The target is an ABM domain-containing protein from the FCB group.

Target sequence: MAYLRTTVARWDMDLFSPEAEEIFRRIGTEGVQVFRRQPGFVRYRLMRADASTTVAVAEWESEALGLAGAQNFRAWLGESGIMDHLTLETRAGDLVAAS

Starting binder: DKSKRSEEALSDLKKLRKHLEKILKEIEEYAKNGGNDEAKKVLKNFKKLMKKFDKLIDDYEKNGGDEEILEEILDVYAQLMSIATTFDKKFLDR

Co-folded model of the target and the binder:
Amino acid sequence: MAYLRTTVARWDMDLFSPEAEEIFRRIGTEGVQVFRRQPGFVRYRLMRADASTTVAVAEWESEALGLAGAQNFRAWLGESGIMDHLTLETRAGDLVAAS
Amino acid sequence: DKSKRSEEALSDLKKLRKHLEKILKEIEEYAKNGGNDEAKKVLKNFKKLMKKFDKLIDDYEKNGGDEEILEEILDVYAQLMSIATTFDKKFLDR
């Protein structure tokens, strides 16, 4: 069953700042490669919801593959230093409808 | 239901194992061709963790899909992927 993970991040910076732009560039290049290496990765979308909040959605072919992939991405966030600037809240479950 | 979910998870763990096996073969090939002692040490460590990964999957199957064992499997997988990432950067310049 396809599996979806939604993550809300609250940041310690203005997400419209040059500092945040550089972080988004790193996520869109280095971070995306972490996802693309993982078995079962389907899609990743990152949204700037407001000046201190992002919302991300990652889609996986299955729960086990998604748990493995998310753990690897979190490891990258830690290694890159990005985790120091945010807190995360995740909701996840089966993809029950899509277009 | 629970038996269906553990059967699906087991199939997916075998996909992770296949991914790791491709990485293992890349490390083996480099260590063989390079002759580098550091690369051979990486290979030895990767193989040791691969054996642990395989044993945990067997335990997961025997215990009907125990979630604590699944967490251990995913932790070992993350360790193996960390080794793979470091190997790519250091020896393959990726």

All structures and effects here come from computer prediction, not measurement, and real binding may differ.

## Design 1: Asp12→Leu

Would I regret ordering Asp12→Leu?

Result: Probably; predicted binding gets far worse. Asp12, in the binder's first helix, hydrogen-bonds to target Ser62 and rests against Ala64 and Leu65. The variant cannot be placed reliably on the target. Leucine cannot make that bond, which may be an important anchor.

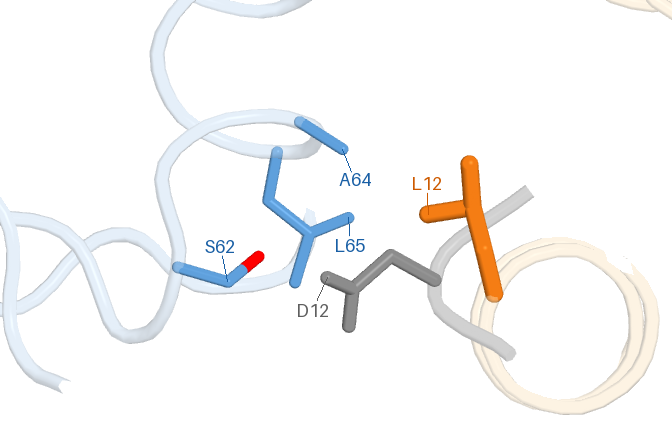
Asp12→Leu beside target Ser62, Ala64 and Leu65, with the old side chain gray, the new one orange and target residues blue. Throughout, dashed lines are the polar contacts of just the one model drawn; only those that persist from model to model count as bonds in the text.

## Design 2: Ala78→Tyr

Does Ala78→Tyr gain or lose affinity?

Result: It loses predicted affinity. Ala78, in the binder's third helix, touches target Gln71. With tyrosine the binding arrangement becomes uncertain, perhaps because the ring is too bulky.

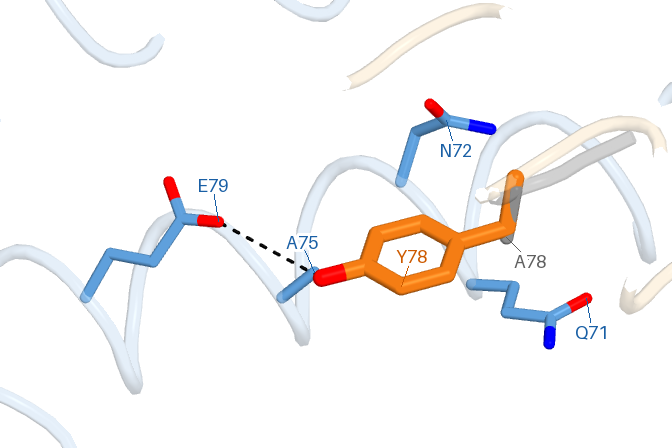
Ala78→Tyr near target Gln71, Asn72, Ala75 and Glu79.

## Design 3: Leu70→Phe

How does affinity change with Leu70→Phe?

Result: Predicted affinity rises. Leu70, in the third helix, has no consistent target contact, whereas phenylalanine reaches target Ala64 and Leu67, probably burying more nonpolar surface. This variant becomes the incumbent, the best design so far and the base for further mutations.

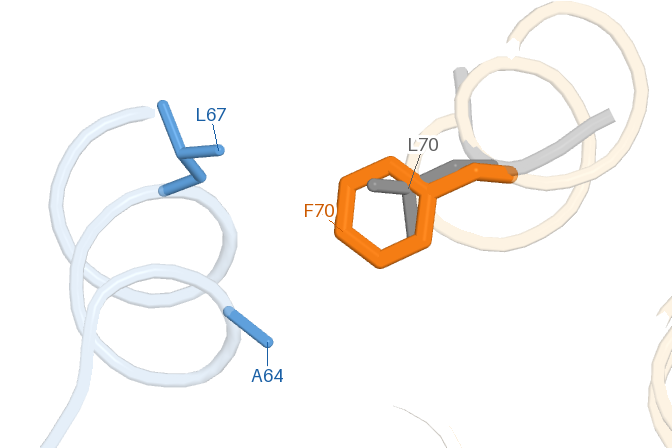
Leu70→Phe with target Ala64 and Leu67.

## Design 4: His19→Asp

Is the His19→Asp variant a stronger binder than the incumbent?

Result: No, it is predicted to be weaker. His19, in the first helix, hydrogen-bonds to the backbone of target Arg37 and leans on Pro39. Aspartate keeps the proline contact but loses the bond, plausibly because its charged side chain has no hydrogen to donate.

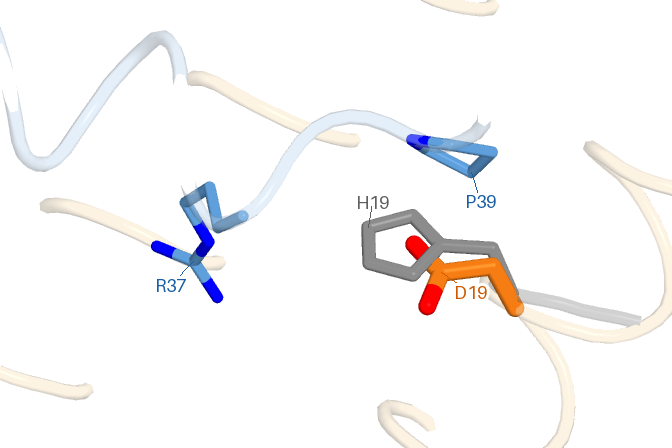
His19→Asp with target Arg37 and Pro39.

## Design 5: Ala9→Ser

What does Ala9→Ser do to binding?

Result: Nothing notable; modelled binding holds steady. Ala9, in the first helix, only grazes target Ala64, and serine makes no lasting contact. Both seem too short to contribute much.

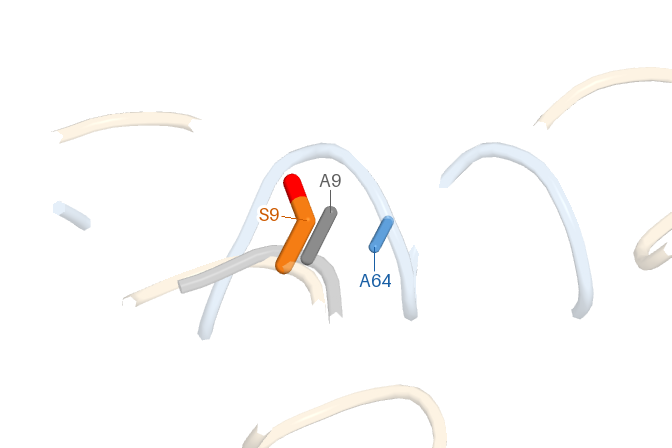
Ala9→Ser near target Ala64.

## Design 6: His19→Asn

Does His19→Asn improve binding?

Result: No, it is predicted to be roughly neutral. Asparagine preserves both the bond to target Arg37's backbone and the Pro39 contact. It resembles aspartate in shape but can donate a hydrogen bond, suggesting that a donor matters more here than a ring. The incumbent keeps histidine.

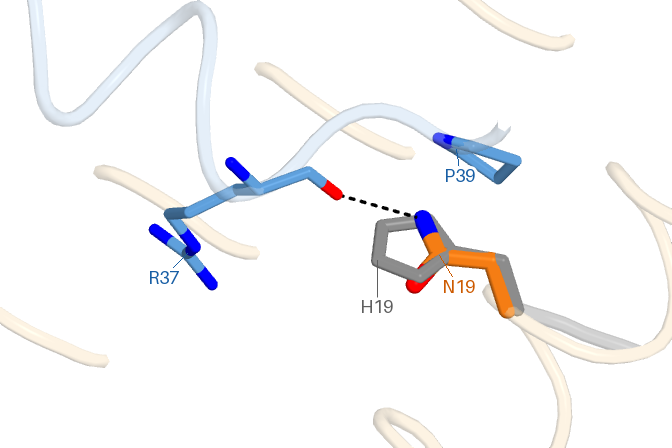
His19→Asn with target Arg37 and Pro39.

## Design 7: Ser82→Asn

Would I regret ordering Ser82→Asn?

Result: Not really; predicted binding is about the same. Ser82, in the third helix, hydrogen-bonds to target Glu79, which asparagine merely brushes. That bond appears dispensable, perhaps because water can replace it.

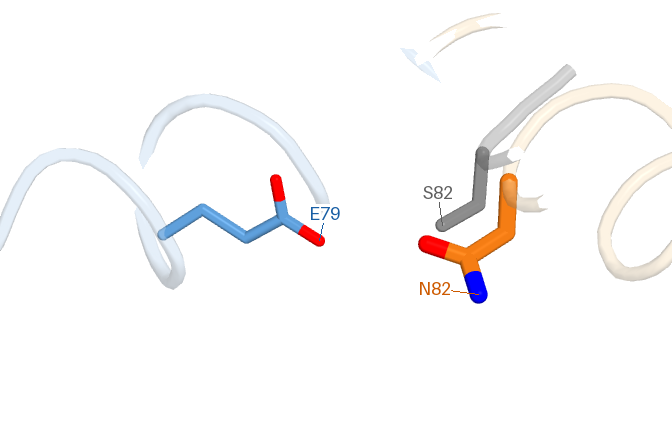
Ser82→Asn with target Glu79.

## Design 8: Glu8→Leu

Does Glu8→Leu gain or lose affinity?

Result: Neither; computed affinity is conserved. Glu8, in the first helix, bonds to target Met1's backbone in the starting design, but has no regular partner in the incumbent. Leucine finds none either.

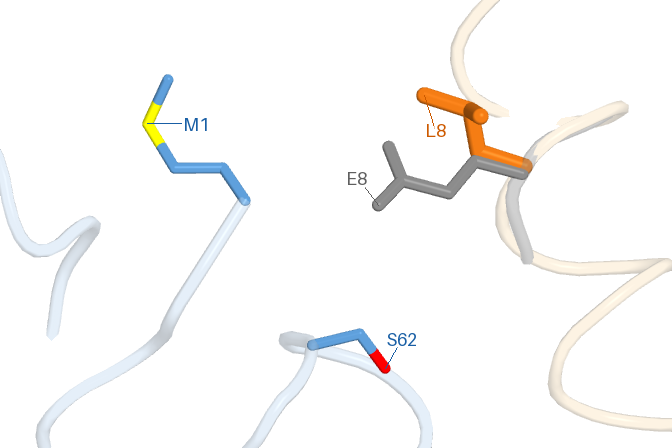
Glu8→Leu near target Met1 and Ser62.

## Design 9: Asp37→Glu

How does affinity change with Asp37→Glu?

Result: Predicted affinity holds steady. This mutation keeps the charge and lies in the binder's second helix, where neither side chain engages the target.

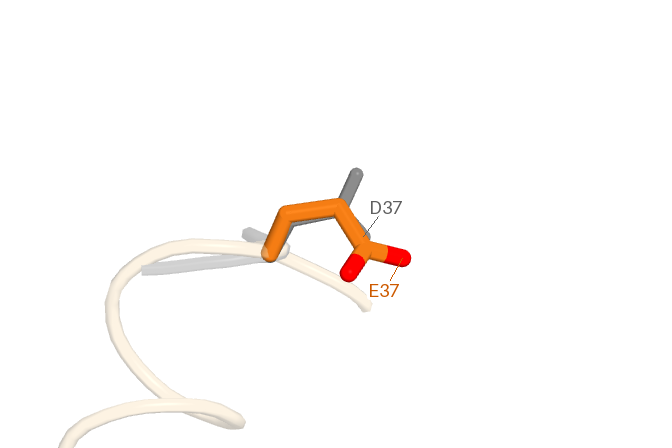
Asp37→Glu, with no target residue close enough to draw.

## Design 10: Glu8→Arg/Ser82→Lys

Is the Glu8→Arg/Ser82→Lys variant a stronger binder than the incumbent?

Result: Yes, it is predicted to be stronger. Neither new side chain holds a target contact, and Ser82's bond to target Glu79 disappears. However, binder Lys89 regains the salt bridge to Glu79 that it has in the starting design. Added positive charge may suit the target's nearby acidic residues, but neither mutation can be credited alone. Both join the incumbent.

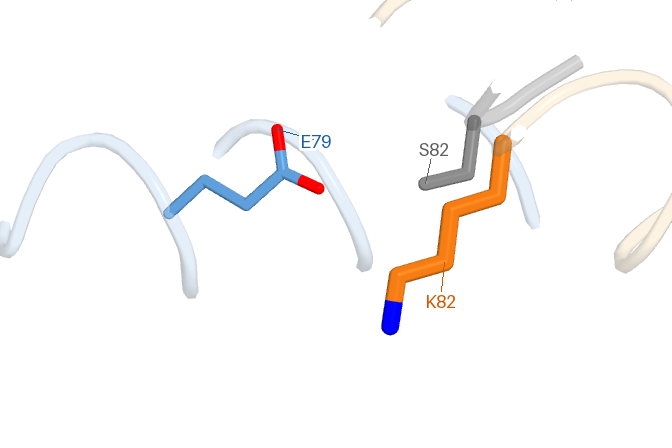
Ser82→Lys, one of the paired mutations, with target Glu79.

## Design 11: Asn36→Ser

What does Asn36→Ser do to binding?

Result: Little; expected binding stays level. Neither residue engages the target from this binder loop. The bridge from binder Lys89 to target Glu79 lapses, apparently without cost.

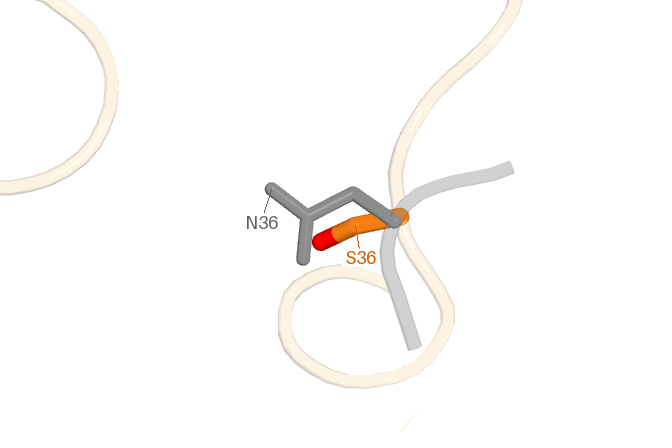
Asn36→Ser, with no target residue near enough to show.

## Design 12: Lys15→Trp

Does Lys15→Trp improve binding?

Result: No, it makes predicted binding worse. Lys15, in the first helix, lies against target Leu65. Tryptophan keeps that contact and adds Pro39, Gly40 and Glu61, while binder Arg8 bonds to Glu61's backbone. These added contacts do not explain the decline; losing a positive charge near Glu61 might.

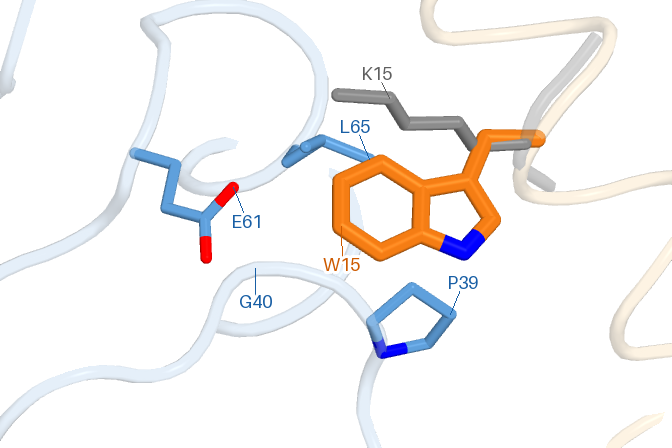
Lys15→Trp with target Pro39, Gly40, Glu61 and Leu65.

## Design 13: Leu16→Trp

Would I regret ordering Leu16→Trp?

Result: Probably; predicted binding gets much worse. Leu16, in the first helix, nestles among target Pro39, Leu65 and Ala68. The tryptophan variant has no dependable placement, suggesting that this nonpolar pocket cannot hold a large ring.

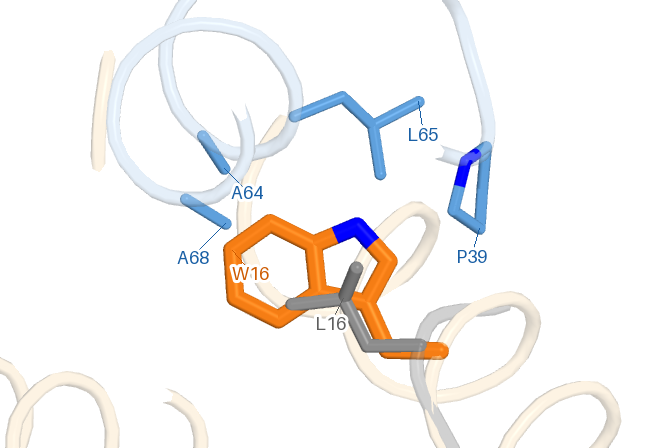
Leu16→Trp laid onto the earlier design's pose, with target Pro39, Ala64, Leu65 and Ala68.

## Design 14: Lys15→Asn

Does Lys15→Asn gain or lose affinity?

Result: It loses predicted affinity. Lysine's contact with target Leu65 gives way to faint touches on Leu65 and Pro39. Elsewhere, binder Ala78 settles against target Gln71 and the Lys89 bridge drops out. Since tryptophan also does worse, this position may need lysine's charge or flexible reach.

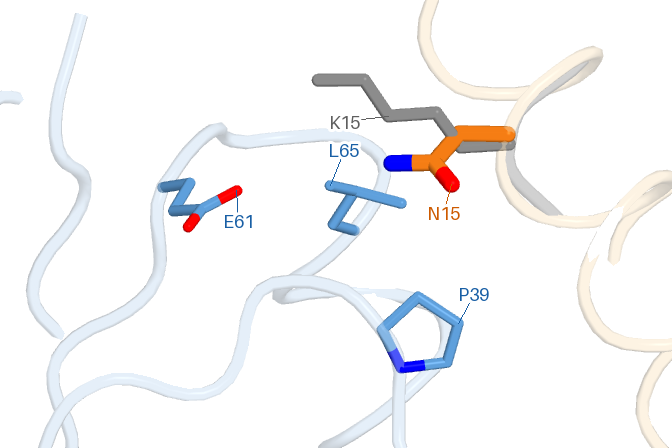
Lys15→Asn with target Pro39, Glu61 and Leu65.

## Design 15: Ala78→Val

How does affinity change with Ala78→Val?

Result: Predicted affinity rises. Alanine only skims target Gln71 in the incumbent, while valine presses against Gln71 and Asn72. Binder Asp75 also bonds to Gln71, and Lys82 replaces Lys89 in the salt bridge to target Glu79. Valine seems to fill a gap too small for tyrosine, and it is carried forward.

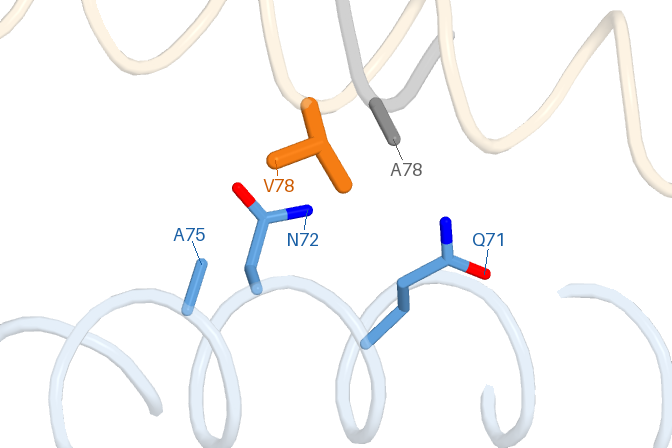
Ala78→Val with target Gln71, Asn72 and Ala75.

## Design 16: Met81→Asn

Is the Met81→Asn variant a stronger binder than the incumbent?

Result: No, they are predicted to be equivalent. Met81, in the third helix, contacts target Arg37 and Asn72. Asparagine keeps Asn72 and trades Arg37 for a hydrogen bond to Gln38. Binder His19 stops resting against Arg37, and Asp75 loses its bond to Gln71. Gains and losses may cancel, and methionine stays.

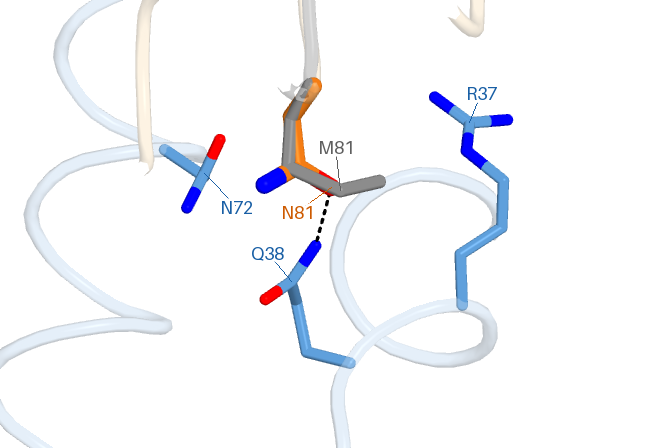
Met81→Asn with target Arg37, Gln38 and Asn72.

## Design 17: Ala9→Tyr

What does Ala9→Tyr do to binding?

Result: It strengthens predicted binding. Where alanine scarcely meets target Ala64, tyrosine lies against Glu63 and Ala64 and hydrogen-bonds to Glu63. Its ring probably supplies the reach and surface that serine lacks. This becomes the incumbent.

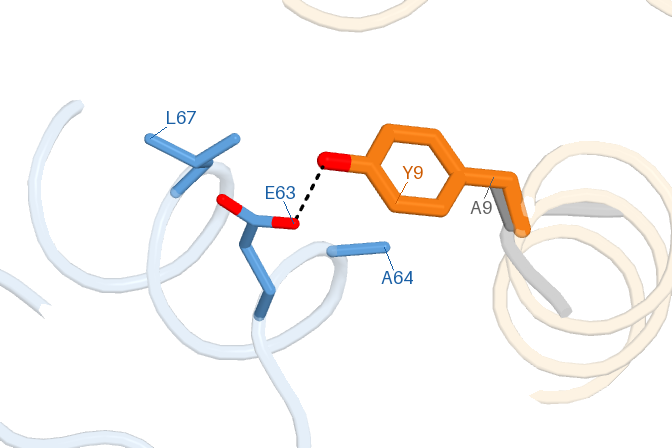
Ala9→Tyr with target Glu63, Ala64 and Leu67.

## Design 18: Glu72→Lys

Does Glu72→Lys improve binding?

Result: No, the predicted effect is roughly neutral. Neither side chain at this third-helix position engages the target, though binder Tyr9 picks up a contact with target Leu67. Extra positive charge evidently does not help everywhere.

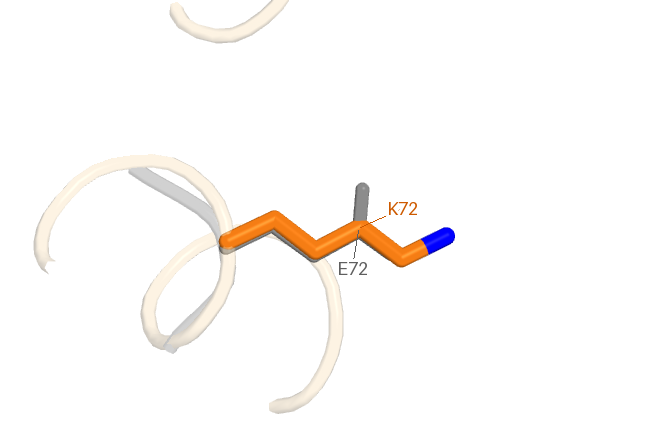
Glu72→Lys, with no target residue close enough to draw.

## Design 19: Arg8→Lys

Would I regret ordering Arg8→Lys?

Result: Not really; predicted binding is essentially unchanged. Arginine has no regular partner, and lysine keeps the charge while just brushing target Ser62. Arginine stays.

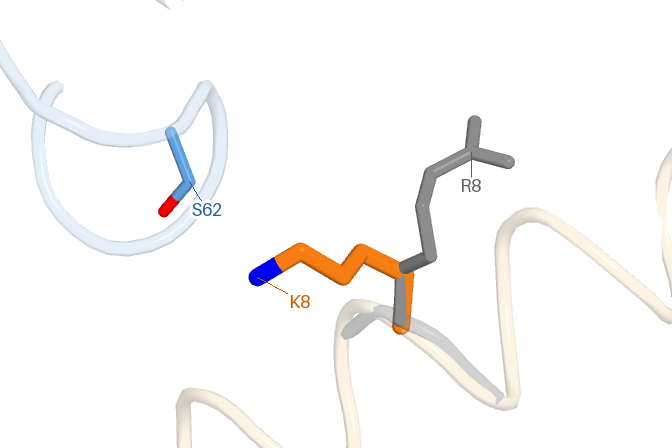
Arg8→Lys near target Ser62.

## What this target wants

The best design overall is Design 17, which carries Glu8→Arg/Ala9→Tyr/Leu70→Phe/Ala78→Val/Ser82→Lys and is predicted to bind far better than the starting binder.

Final binder: DKSKRSERYLSDLKKLRKHLEKILKEIEEYAKNGGNDEAKKVLKNFKKLMKKFDKLIDDYEKNGGDEEIFEEILDVYVQLMKIATTFDKKFLDR

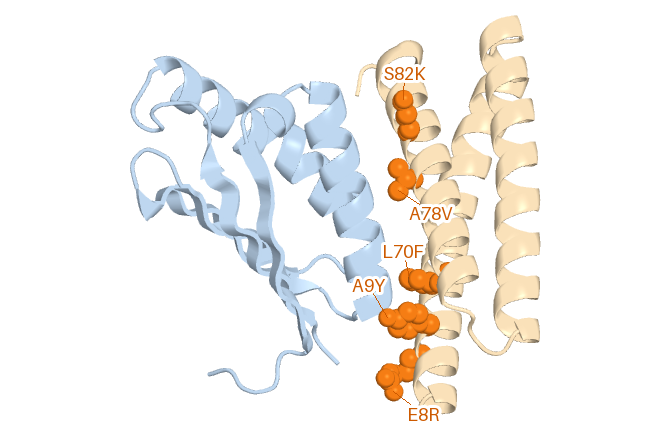
The final complex, with the target pale blue, the binder pale orange and side chains that differ from the start as orange spheres.

The predictions favor a nonpolar center built from the binder's first and third helices. Binder Leu16, Phe70 and Leu74 together cover target Pro39, Ala64, Leu65, Leu67 and Ala68. Size depends on the position: aromatic rings suit binder positions 9 and 70, leucine suits 16, and compact valine suits 78.

Around that center, the predictions favor aspartate at binder position 12 for target Ser62, lysine at 15 beside Leu65, and a hydrogen-bond donor at 19 for Arg37's backbone. Position 81 accepts methionine or asparagine. Positive charges at 8 and 82 are favored as a pair, with Lys82 ultimately bridging to target Glu79. Binder Arg5 pairs with target Glu63, Tyr77 bonds to Gln38, and Thr85 and Asp88 hold Arg37, although no mutation tests these positions, or Leu74.

The predictions disfavor large rings at binder positions 16 and 78, leucine at 12, aspartate at 19, and tryptophan or asparagine at 15. The mutations tried away from the interface, at 36, 37 and 72, offer no expected gain.